# Mutating a minibinder against a DinB-like domain

A tyrosine stands out at this binding site, on a target helix that also carries histidines and a stretch of greasy side chains. The target is a DinB-like domain-containing protein from the Terrabacteria group, and the sequence may cover just one domain of it.

Target sequence: MDALVTSLTQVLDLLHDDILAAVDPLKDEEVNWVHPPLSNTIGILLRHIAASERYWIGEVAGGRVMHRVRSTEFGRERLSKAPLVDDLRHAHTEVREVVQKLTGADLMAEIEVDLRGSRRRATRAWVVMYSMQHTGYHLGQIQLFKKMATSR

Starting minibinder, 81 residues: GYTDEEIIDVLEEYLVEAYGFDDDETALLRAQLEMAFDYGADLSADKREDVIENPSNHISLLFYDPDGDDDDFFLFGVPAQ

Predicted structure:
Amino acid sequence: MDALVTSLTQVLDLLHDDILAAVDPLKDEEVNWVHPPLSNTIGILLRHIAASERYWIGEVAGGRVMHRVRSTEFGRERLSKAPLVDDLRHAHTEVREVVQKLTGADLMAEIEVDLRGSRRRATRAWVVMYSMQHTGYHLGQIQLFKKMATSR
Amino acid sequence: GYTDEEIIDVLEEYLVEAYGFDDDETALLRAQLEMAFDYGADLSADKREDVIENPSNHISLLFYDPDGDDDDFFLFGVPAQ
């Protein structure tokens, strides 16, 4: 049981380490860089990751009330890297704590999940893994967007 | 019509040429394009033809967001279905 919680925690930590490493050399200008016709930026992705992990891990898996309003994640205002990184570090700490409080029985228990309007049953372990897969997908987007923003 | 693979090939070729991705970056690029289709991205036949002819207008596939539950700016550069 400790091994599964430990493994989930290790993968979560690795993902966050990789995100922070990817954005560490970026200036605010690169964090806000927009490639037409896109409207998303690395900054928007960082904010989205933090909110998404709080929702899936914190609320769906962990039962915490997060009051997520998805539309606020995609506002087009210019963002400062430092507060985004601070919020992401805080989100990491919060969701890490949730994972470490789950028992093996909690992870094996099925809950109702609303995924894109389709209700289904999934284990808490699945929900945590879904969130980590989603974060990894956006990490890949950050790395590609970084290449495009810095290769001018 | 053009297959998902053909769409991916054209977008990859354009982006590698435009930004000079190395082999590891190109593998990541291709994986991200493939994942967009796996997550349910869909293009009409007319939009697939436009990707082939004007790939620079359709790079939004790289930034598809499967967590979306309505139209949002993470979808392709084409209107959501």
């Amino acid at each position: 049981m400790d091994a599964l919680v430990t493994s989930l925690t290790q993968v979560l930590d690795l993902l966050h380490d990789d995100i922070l490493a990817a954005v560490d050399p970026l200036k605010d200008e690169e964090v806000n860089w927009v490639h037409p016709p896109l409207s998303n930026t690395i900054g928007i992705l960082l904010r989205h990751i933090a909110a998404s992990e709080r929702y899936w891990i914190g609320e769906v898996a962990g039962g915490r009330v997060m009051h997520r309003v998805r539309s606020t994640e995609f506002g087009r205002e210019r963002l400062s890297k430092a507060p985004l990184v601070d919020d992401l570090r805080h989100a990491h700490t919060e969701v890490r704590e949730v994972v470490q409080k789950l028992t093996g029985a909690d992870l094996m228990a099925e809950i109702e999940v609303d995924l894109r309007g389709s209700r289904r049953r999934a284990t808490r372990a699945w929900v945590v893994m879904y969130s980590m897969q989603h974060t990894g997908y956006h990490l890949g987007q950050i790395q590609l967007f970084k290449k495009m923003a810095t290769s001018r | 019509g053009y297959t998902d693979e053909e769409i991916i090939d054209v977008l990859e070729e354009y982006l590698v040429e435009a930004y000079g991705f190395d082999d590891d970056e190109t593998a990541l690029l291709r994986a991200q394009l493939e994942m967009a289709f796996d997550y349910g991205a869909d293009l009409s036949a007319d939009k697939r033809e436009d990707v082939i002819e004007n790939p620079s207008n359709h790079i939004s596939l790289l930034f598809y967001d499967p967590d979306g539950d309505d139209d949002d700016f993470f979808l392709f550069g084409v209107p959501a279905q």

All structures and binding effects described here come from a prediction model, and none is measured at the bench. Each mutant is built on and compared with the baseline, the top-ranked design up to that point. Mutations are always in the binder.

## Mutant 1: p.Ser56Trp

Binder Ser56 sits in a loop and makes no consistent contact with the target. The mutation is predicted to be tolerated, with essentially no change in rank, and is not carried forward. The tryptophan only grazes target Pro37, while binder Gly20 loses its backbone hydrogen bond to target Lys147. The large ring seems to find little surface to cover.

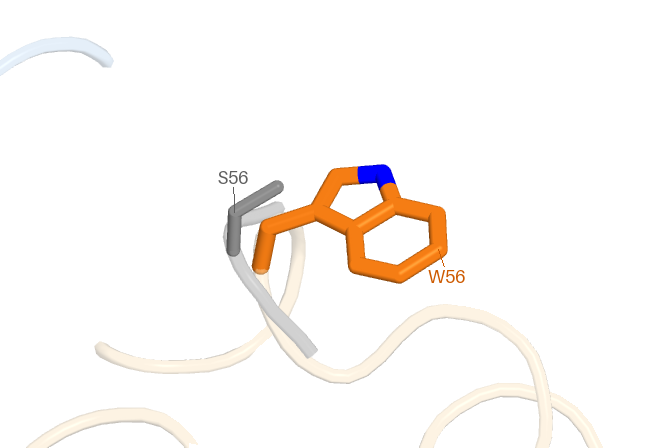
Close-up of p.Ser56Trp, with the old side chain gray and the new one orange; target residues, blue in these close-ups, are too distant to be drawn here. The close-ups each come from a single predicted structure, whose polar contacts are dashed; only those that persist from model to model count as bonds in the text.

## Mutant 2: p.Met35Gln/p.Ile59Leu

Binder Met35, in helix 2, rests against target Tyr137, and binder Ile59, in helix 4, lies against target His35 and Leu38. The pair ranks better and becomes the baseline.

Both new side chains keep the same partners. Elsewhere, binder Asp65 gains packing and a hydrogen bond with target His48, and binder Asp67 bonds to target Ser52, while binder Phe63 leaves target Gln141 and Met148. The benefit may come from a better seating of the acidic loop, but neither mutation can be credited alone.

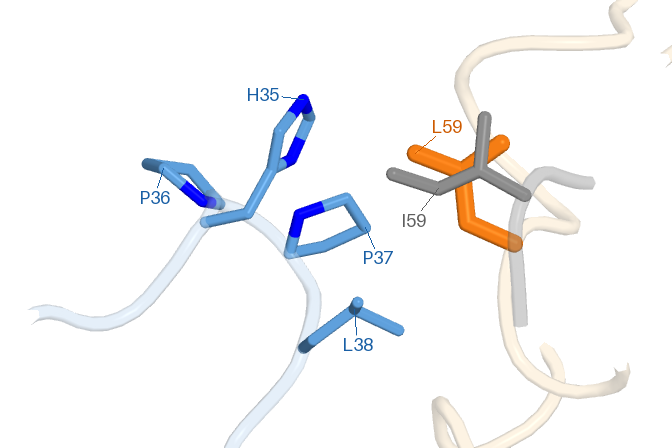
Close-up of p.Ile59Leu with target His35, Pro36, Pro37 and Leu38.

## Mutant 3: p.Gln32Asn

From helix 2, binder Gln32 touches target Tyr137, Gly140 and Leu144. By the model, the asparagine version is more likely to bind, and it takes over as the baseline.

Asn32 hydrogen-bonds to the backbone of target Tyr137 and stays against that residue and Leu144. Binder Ala36 now reaches target Tyr137 too, and binder Asp67 trades its bond with target Ser52 for one with Tyr130. An amide shorter by one carbon plausibly lets helix 2 settle closer to the target helix.

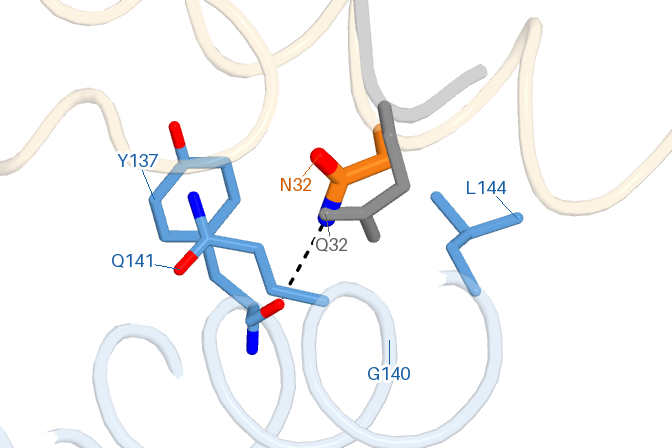
Close-up of p.Gln32Asn with target Tyr137, Gly140, Gln141 and Leu144.

## Mutant 4: p.Leu15Lys/p.Pro66Leu

Binder Leu15, in helix 1, just brushes target Met148, and binder Pro66, in a loop, leans on target His134. Together these mutations are predicted to be severely damaging, and the baseline stands.

The model cannot place the mutant with confidence, so there are no new contacts to read. Lysine may disrupt the binder's own hydrophobic packing, or losing the rigid proline may loosen the loop.

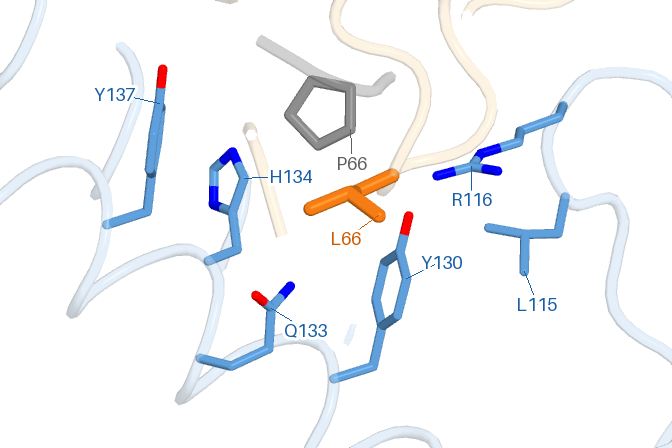
Close-up of p.Pro66Leu with target Leu115, Arg116, Tyr130, Gln133, His134 and Tyr137.

## Mutant 5: p.Tyr39Asp/p.Phe63Tyr

Binder Tyr39, in helix 2, covers target Gln133 and Tyr137. Binder Phe63, in helix 4, nestles among target Leu38, Asn40, Thr41, Leu45 and Phe145. The double mutant ranks far worse and is dropped.

No reliable binding arrangement emerges. Aspartate replaces a broad ring with a small charge, and tyrosine adds a hydroxyl to a largely hydrophobic pocket. Either could be costly.

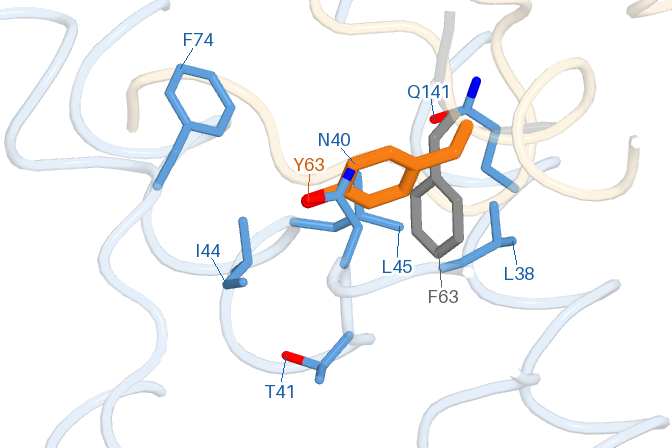
Close-up of p.Phe63Tyr, overlaid on the baseline pose, with target Leu38, Asn40, Thr41, Ile44, Leu45, Phe74 and Gln141.

## Mutant 6: p.Leu28Ile

Binder Leu28 extends from helix 2 to target Gly140, Gln143 and Leu144. Isoleucine here is less likely to bind, by the model, so leucine stays.

The partners are unchanged, leaving the contacts no help in explaining the drop. Isoleucine branches next to the backbone and may suit the helix less well.

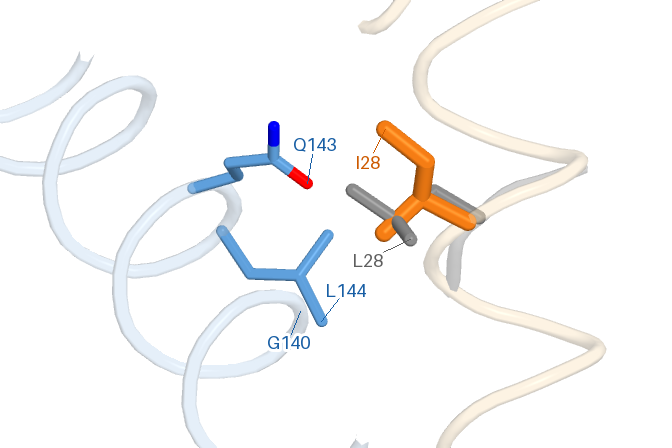
Close-up of p.Leu28Ile with target Gly140, Gln143 and Leu144.

## Mutant 7: p.Leu59Ile/p.Pro66Ala

Binder Leu59, here returned to its starting identity, touches target His35, and binder Pro66 touches target His134. The result ranks far below the baseline and is discarded.

Ile59 meets target His35 and Leu38. Ala66 gives up target His134, though its backbone bonds to target Arg116, as does that of binder Tyr39. Packing is lost between binder Ala36, Leu62 and Phe63 and target Tyr137, Phe145 and Thr41, respectively. Both mutants lacking Pro66 fare badly, suggesting that it shapes the loop, although each carries a second mutation.

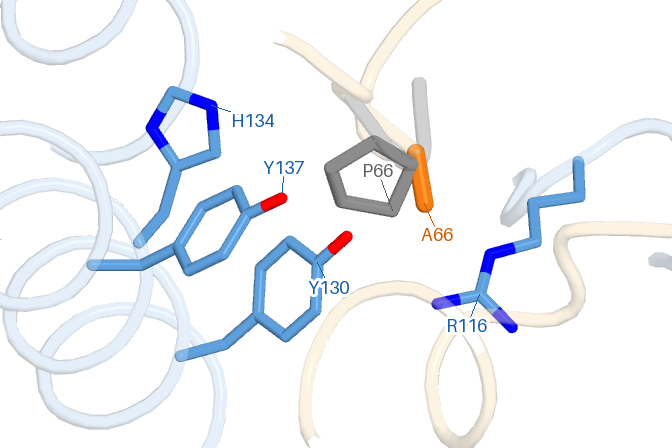
Close-up of p.Pro66Ala with target Arg116, Tyr130, His134 and Tyr137.

## Mutant 8: p.Pro79Tyr/p.Ala80Phe

In the binder's tail, Pro79 skims target Ser39 and Arg76, and Ala80 skims target Arg76. The model makes this mutant much less likely to bind, and it is set aside.

Phe80 finds target Pro37, but Tyr79 has no lasting partner. Binder Leu28 loses target Gly140, and binder Ala36 loses target Tyr137. A bulkier tail may gain its peripheral contact at the expense of the fit of helix 2.

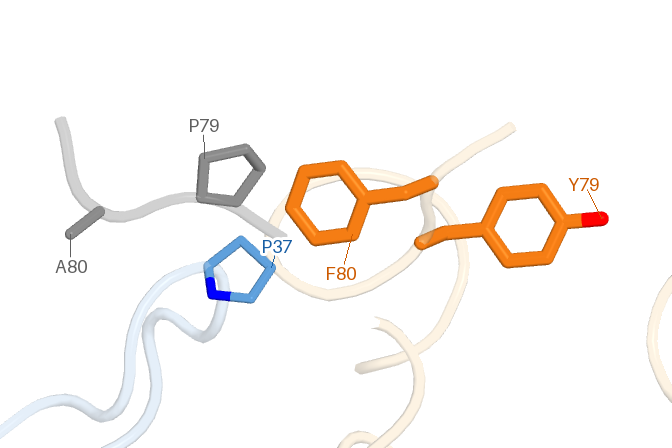
Close-up of p.Pro79Tyr/p.Ala80Phe with target Pro37, the old binder overlaid on the new pose.

## Mutant 9: p.Glu25Arg/p.Val78Ala

Binder Glu25, in helix 2, lies against target Lys147 and forms a salt bridge with it. Binder Val78, in the tail, has no regular target partner. The combination is predicted to be highly damaging and is not kept.

The position of the bound mutant is too uncertain to assign contacts. Putting a positive arginine opposite the lysine is the obvious suspect, though a structural role for Val78 cannot be excluded.

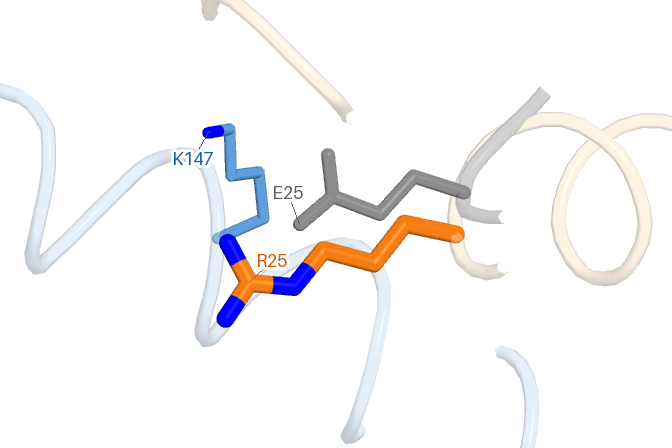
Close-up of p.Glu25Arg, overlaid on the baseline pose, with target Lys147.

## Mutant 10: p.Tyr64Met

Binder Tyr64, in the loop after helix 4, hydrogen-bonds through its backbone to target Tyr137 and Gln141. Methionine ranks far worse, leaving the baseline unchanged.

The binder moves on the target, and Met64 keeps only the bond to target Tyr137. Binder Phe76 picks up target Phe74, but binder Leu28, Ala36 and Tyr39 lose target Gly140, Tyr137 and Gln133, respectively. The tyrosine ring may brace the loop and helix 2 in a way that flexible methionine cannot.

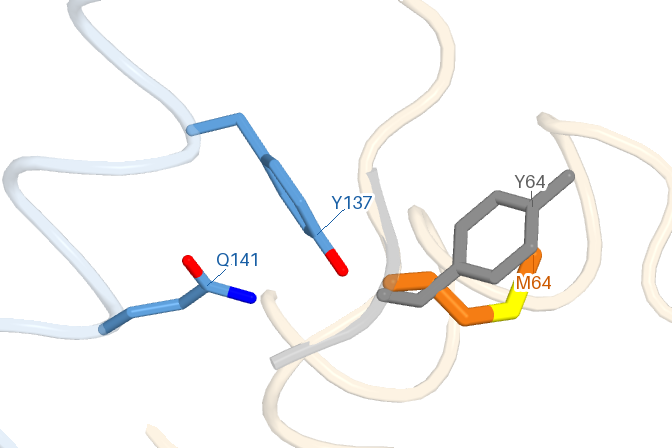
Close-up of p.Tyr64Met with target Tyr137 and Gln141.

## Mutant 11: p.Tyr39Leu/p.Ser60Thr

Binder Tyr39 spans target Gln133 and Tyr137, while binder Ser60, in helix 4, makes marginal contact with target Leu38. This mutant is far less likely to bind, by the model, and goes no further.

Leu39 reaches only target Tyr137, and Thr60 remains marginal. Binder Phe21 and Leu28 lose target Leu144 and Gly140, respectively, and binder Asp67 swaps target Tyr130 for Ser52 and His134. Together with the aspartate mutant, this hints that position 39 needs a broad ring, but neither mutation there is tested alone.

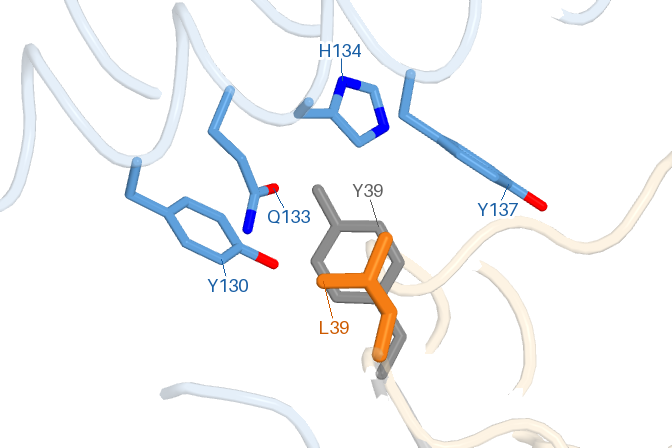
Close-up of p.Tyr39Leu with target Tyr130, Gln133, His134 and Tyr137.

## Mutant 12: p.Tyr64Met/p.Phe73Ile

Binder Tyr64 makes its backbone bonds to target Tyr137 and Gln141, and binder Phe73, in a loop, rests on target Phe74. A large fall in rank rules this pair out.

Ile73 loses steady contact with the target, while Met64 now keeps both backbone bonds. Binder Asp67 gains target Ser52 and His134, but binder Ala36 and Tyr39 again lose target Tyr137 and Gln133, respectively. Since p.Tyr64Met is very damaging alone in the predictions, it could account for this result, probably by unsettling helix 2.

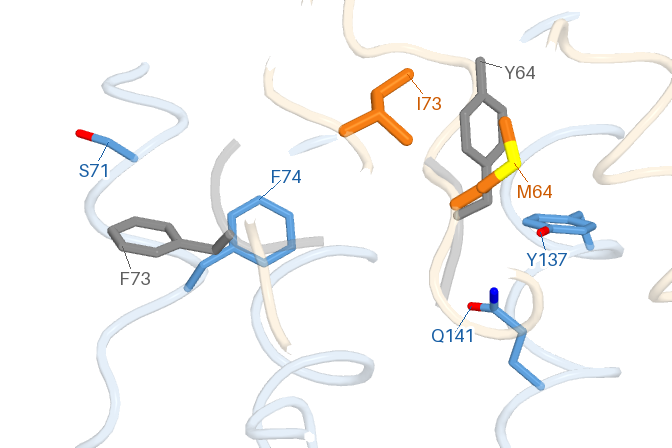
Close-up of p.Tyr64Met/p.Phe73Ile with target Ser71, Phe74, Tyr137 and Gln141.

## Mutant 13: p.Phe21Leu

From the loop between helices 1 and 2, binder Phe21 covers target Leu144, Lys147 and Met148. The mutation is predicted to be damaging, so phenylalanine remains.

Leu21 retains only target Lys147. Binder Gly20 loses its backbone bond to that lysine, and binder Asp67 and Phe73 lose target Tyr130 and Phe74, respectively. Leucine is hydrophobic but apparently too small to span this patch.

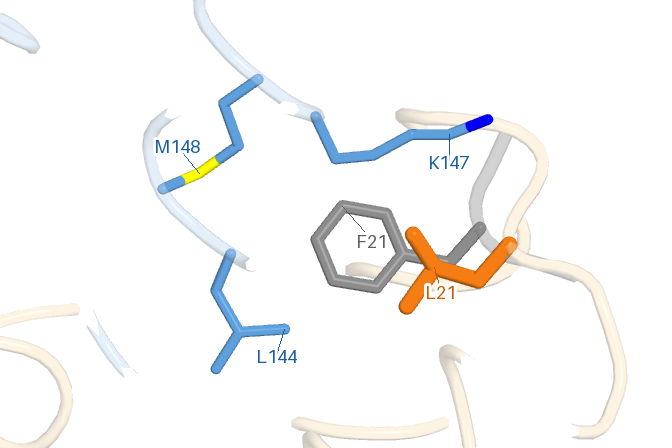
Close-up of p.Phe21Leu with target Leu144, Lys147 and Met148.

## Mutant 14: p.Ala80Tyr/p.Gln81His

Binder Ala80 and Gln81, at the C-terminus, each graze target Arg76. The mutant ranks worse and is not adopted.

Neither new ring settles on the target. Losing such faint contacts hardly explains the decline, but added bulk in the tail again brings no predicted benefit.

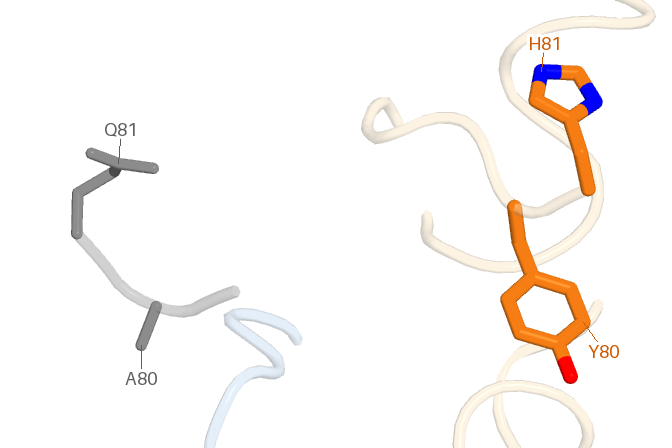
Close-up of p.Ala80Tyr/p.Gln81His, the old binder overlaid on the new pose, with no target residue near enough to draw.

## Mutant 15: p.Asp67Glu

Binder Asp67, in the acidic loop, lies against target Trp56 and hydrogen-bonds to it and to target Tyr130. With glutamate the design is predicted to be far more likely to bind, and it becomes the baseline.

Glu67 hydrogen-bonds to target Ser52, Trp56 and His134, rests against that histidine and forms a salt bridge with target Arg68. The extra carbon probably lets the same charge reach these partners at once. Farther off, binder Tyr14, Tyr19 and Tyr39 gain contacts with target His35, Trp33 and Arg116, respectively, while binder Phe63 and Phe73 lose target Thr41 and Phe74.

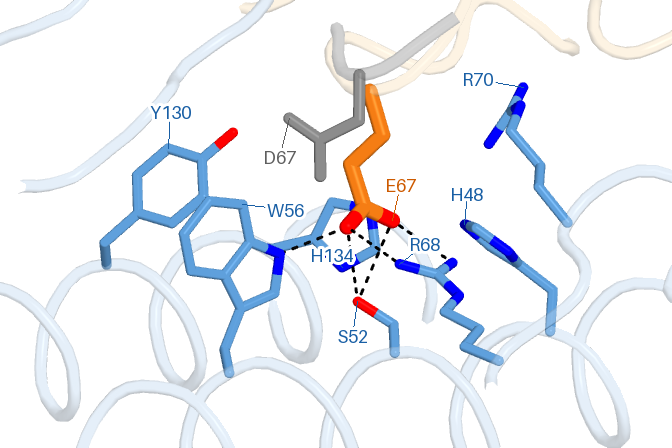
Close-up of p.Asp67Glu with target His48, Ser52, Trp56, Arg68, Arg70, Tyr130 and His134.

## Mutant 16: p.Asp65Ser

In the same loop, binder Asp65 hydrogen-bonds to target His48, His134 and His138 and forms a salt bridge with target Arg70. Serine is predicted to be strongly damaging, and aspartate is retained.

Ser65 hydrogen-bonds only to target His48 and Arg70. Binder Tyr14 and Ser56 also lose target His35, and binder Tyr19 loses target Trp33. A short, neutral hydroxyl seems unable to replace a carboxylate that ties the histidines and arginine together.

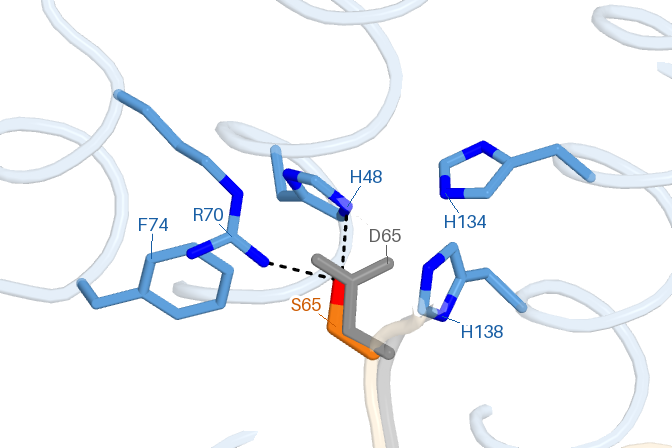
Close-up of p.Asp65Ser with target His48, Arg70, Phe74, His134 and His138.

## The resulting design

The best design overall is mutant 15, carrying p.Gln32Asn/p.Met35Gln/p.Ile59Leu/p.Asp67Glu. It ranks far better than the start, and its interface is predicted with confidence.

Final sequence: GYTDEEIIDVLEEYLVEAYGFDDDETALLRANLEQAFDYGADLSADKREDVIENPSNHLSLLFYDPEGDDDDFFLFGVPAQ

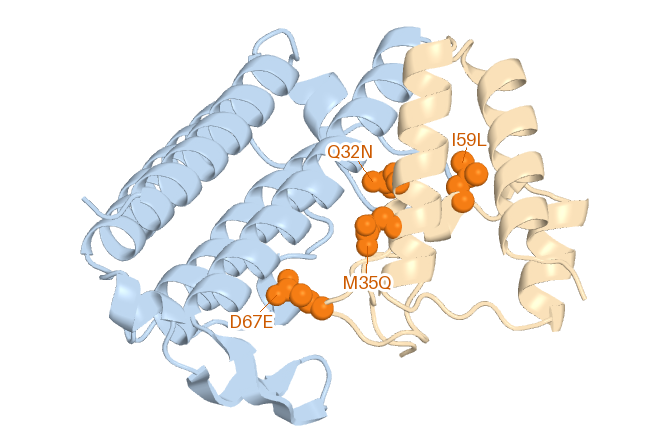
The whole final complex, with the target pale blue, the binder pale orange and the side chains that differ from the start as orange spheres.

## What this target wants from a binder

The predictions favor acidic side chains facing the target's histidines and arginines: aspartate at binder position 65 for target His48, His134, His138 and Arg70, and the longer glutamate at 67 for target Ser52, Trp56, His134 and Arg68. Binder Tyr64 appears to support this loop, as may Pro66.

Along the target helix from Tyr137 to Met148, they favor a short amide at binder position 32, leucine at 28 and a broad aromatic ring at 21. Binder Glu25 opposite target Lys147, Tyr39 over target Tyr137 and Phe63 beside target Leu38 and Phe145 also look worth keeping, though that evidence comes from paired mutations. Binder Gln35 and Leu59 are predicted to be advantageous together.

The predictions argue against serine at binder position 65, methionine at 64, leucine at 21 and isoleucine at 28. Less directly, they discourage a positive charge facing target Lys147 and extra rings in the binder's tail.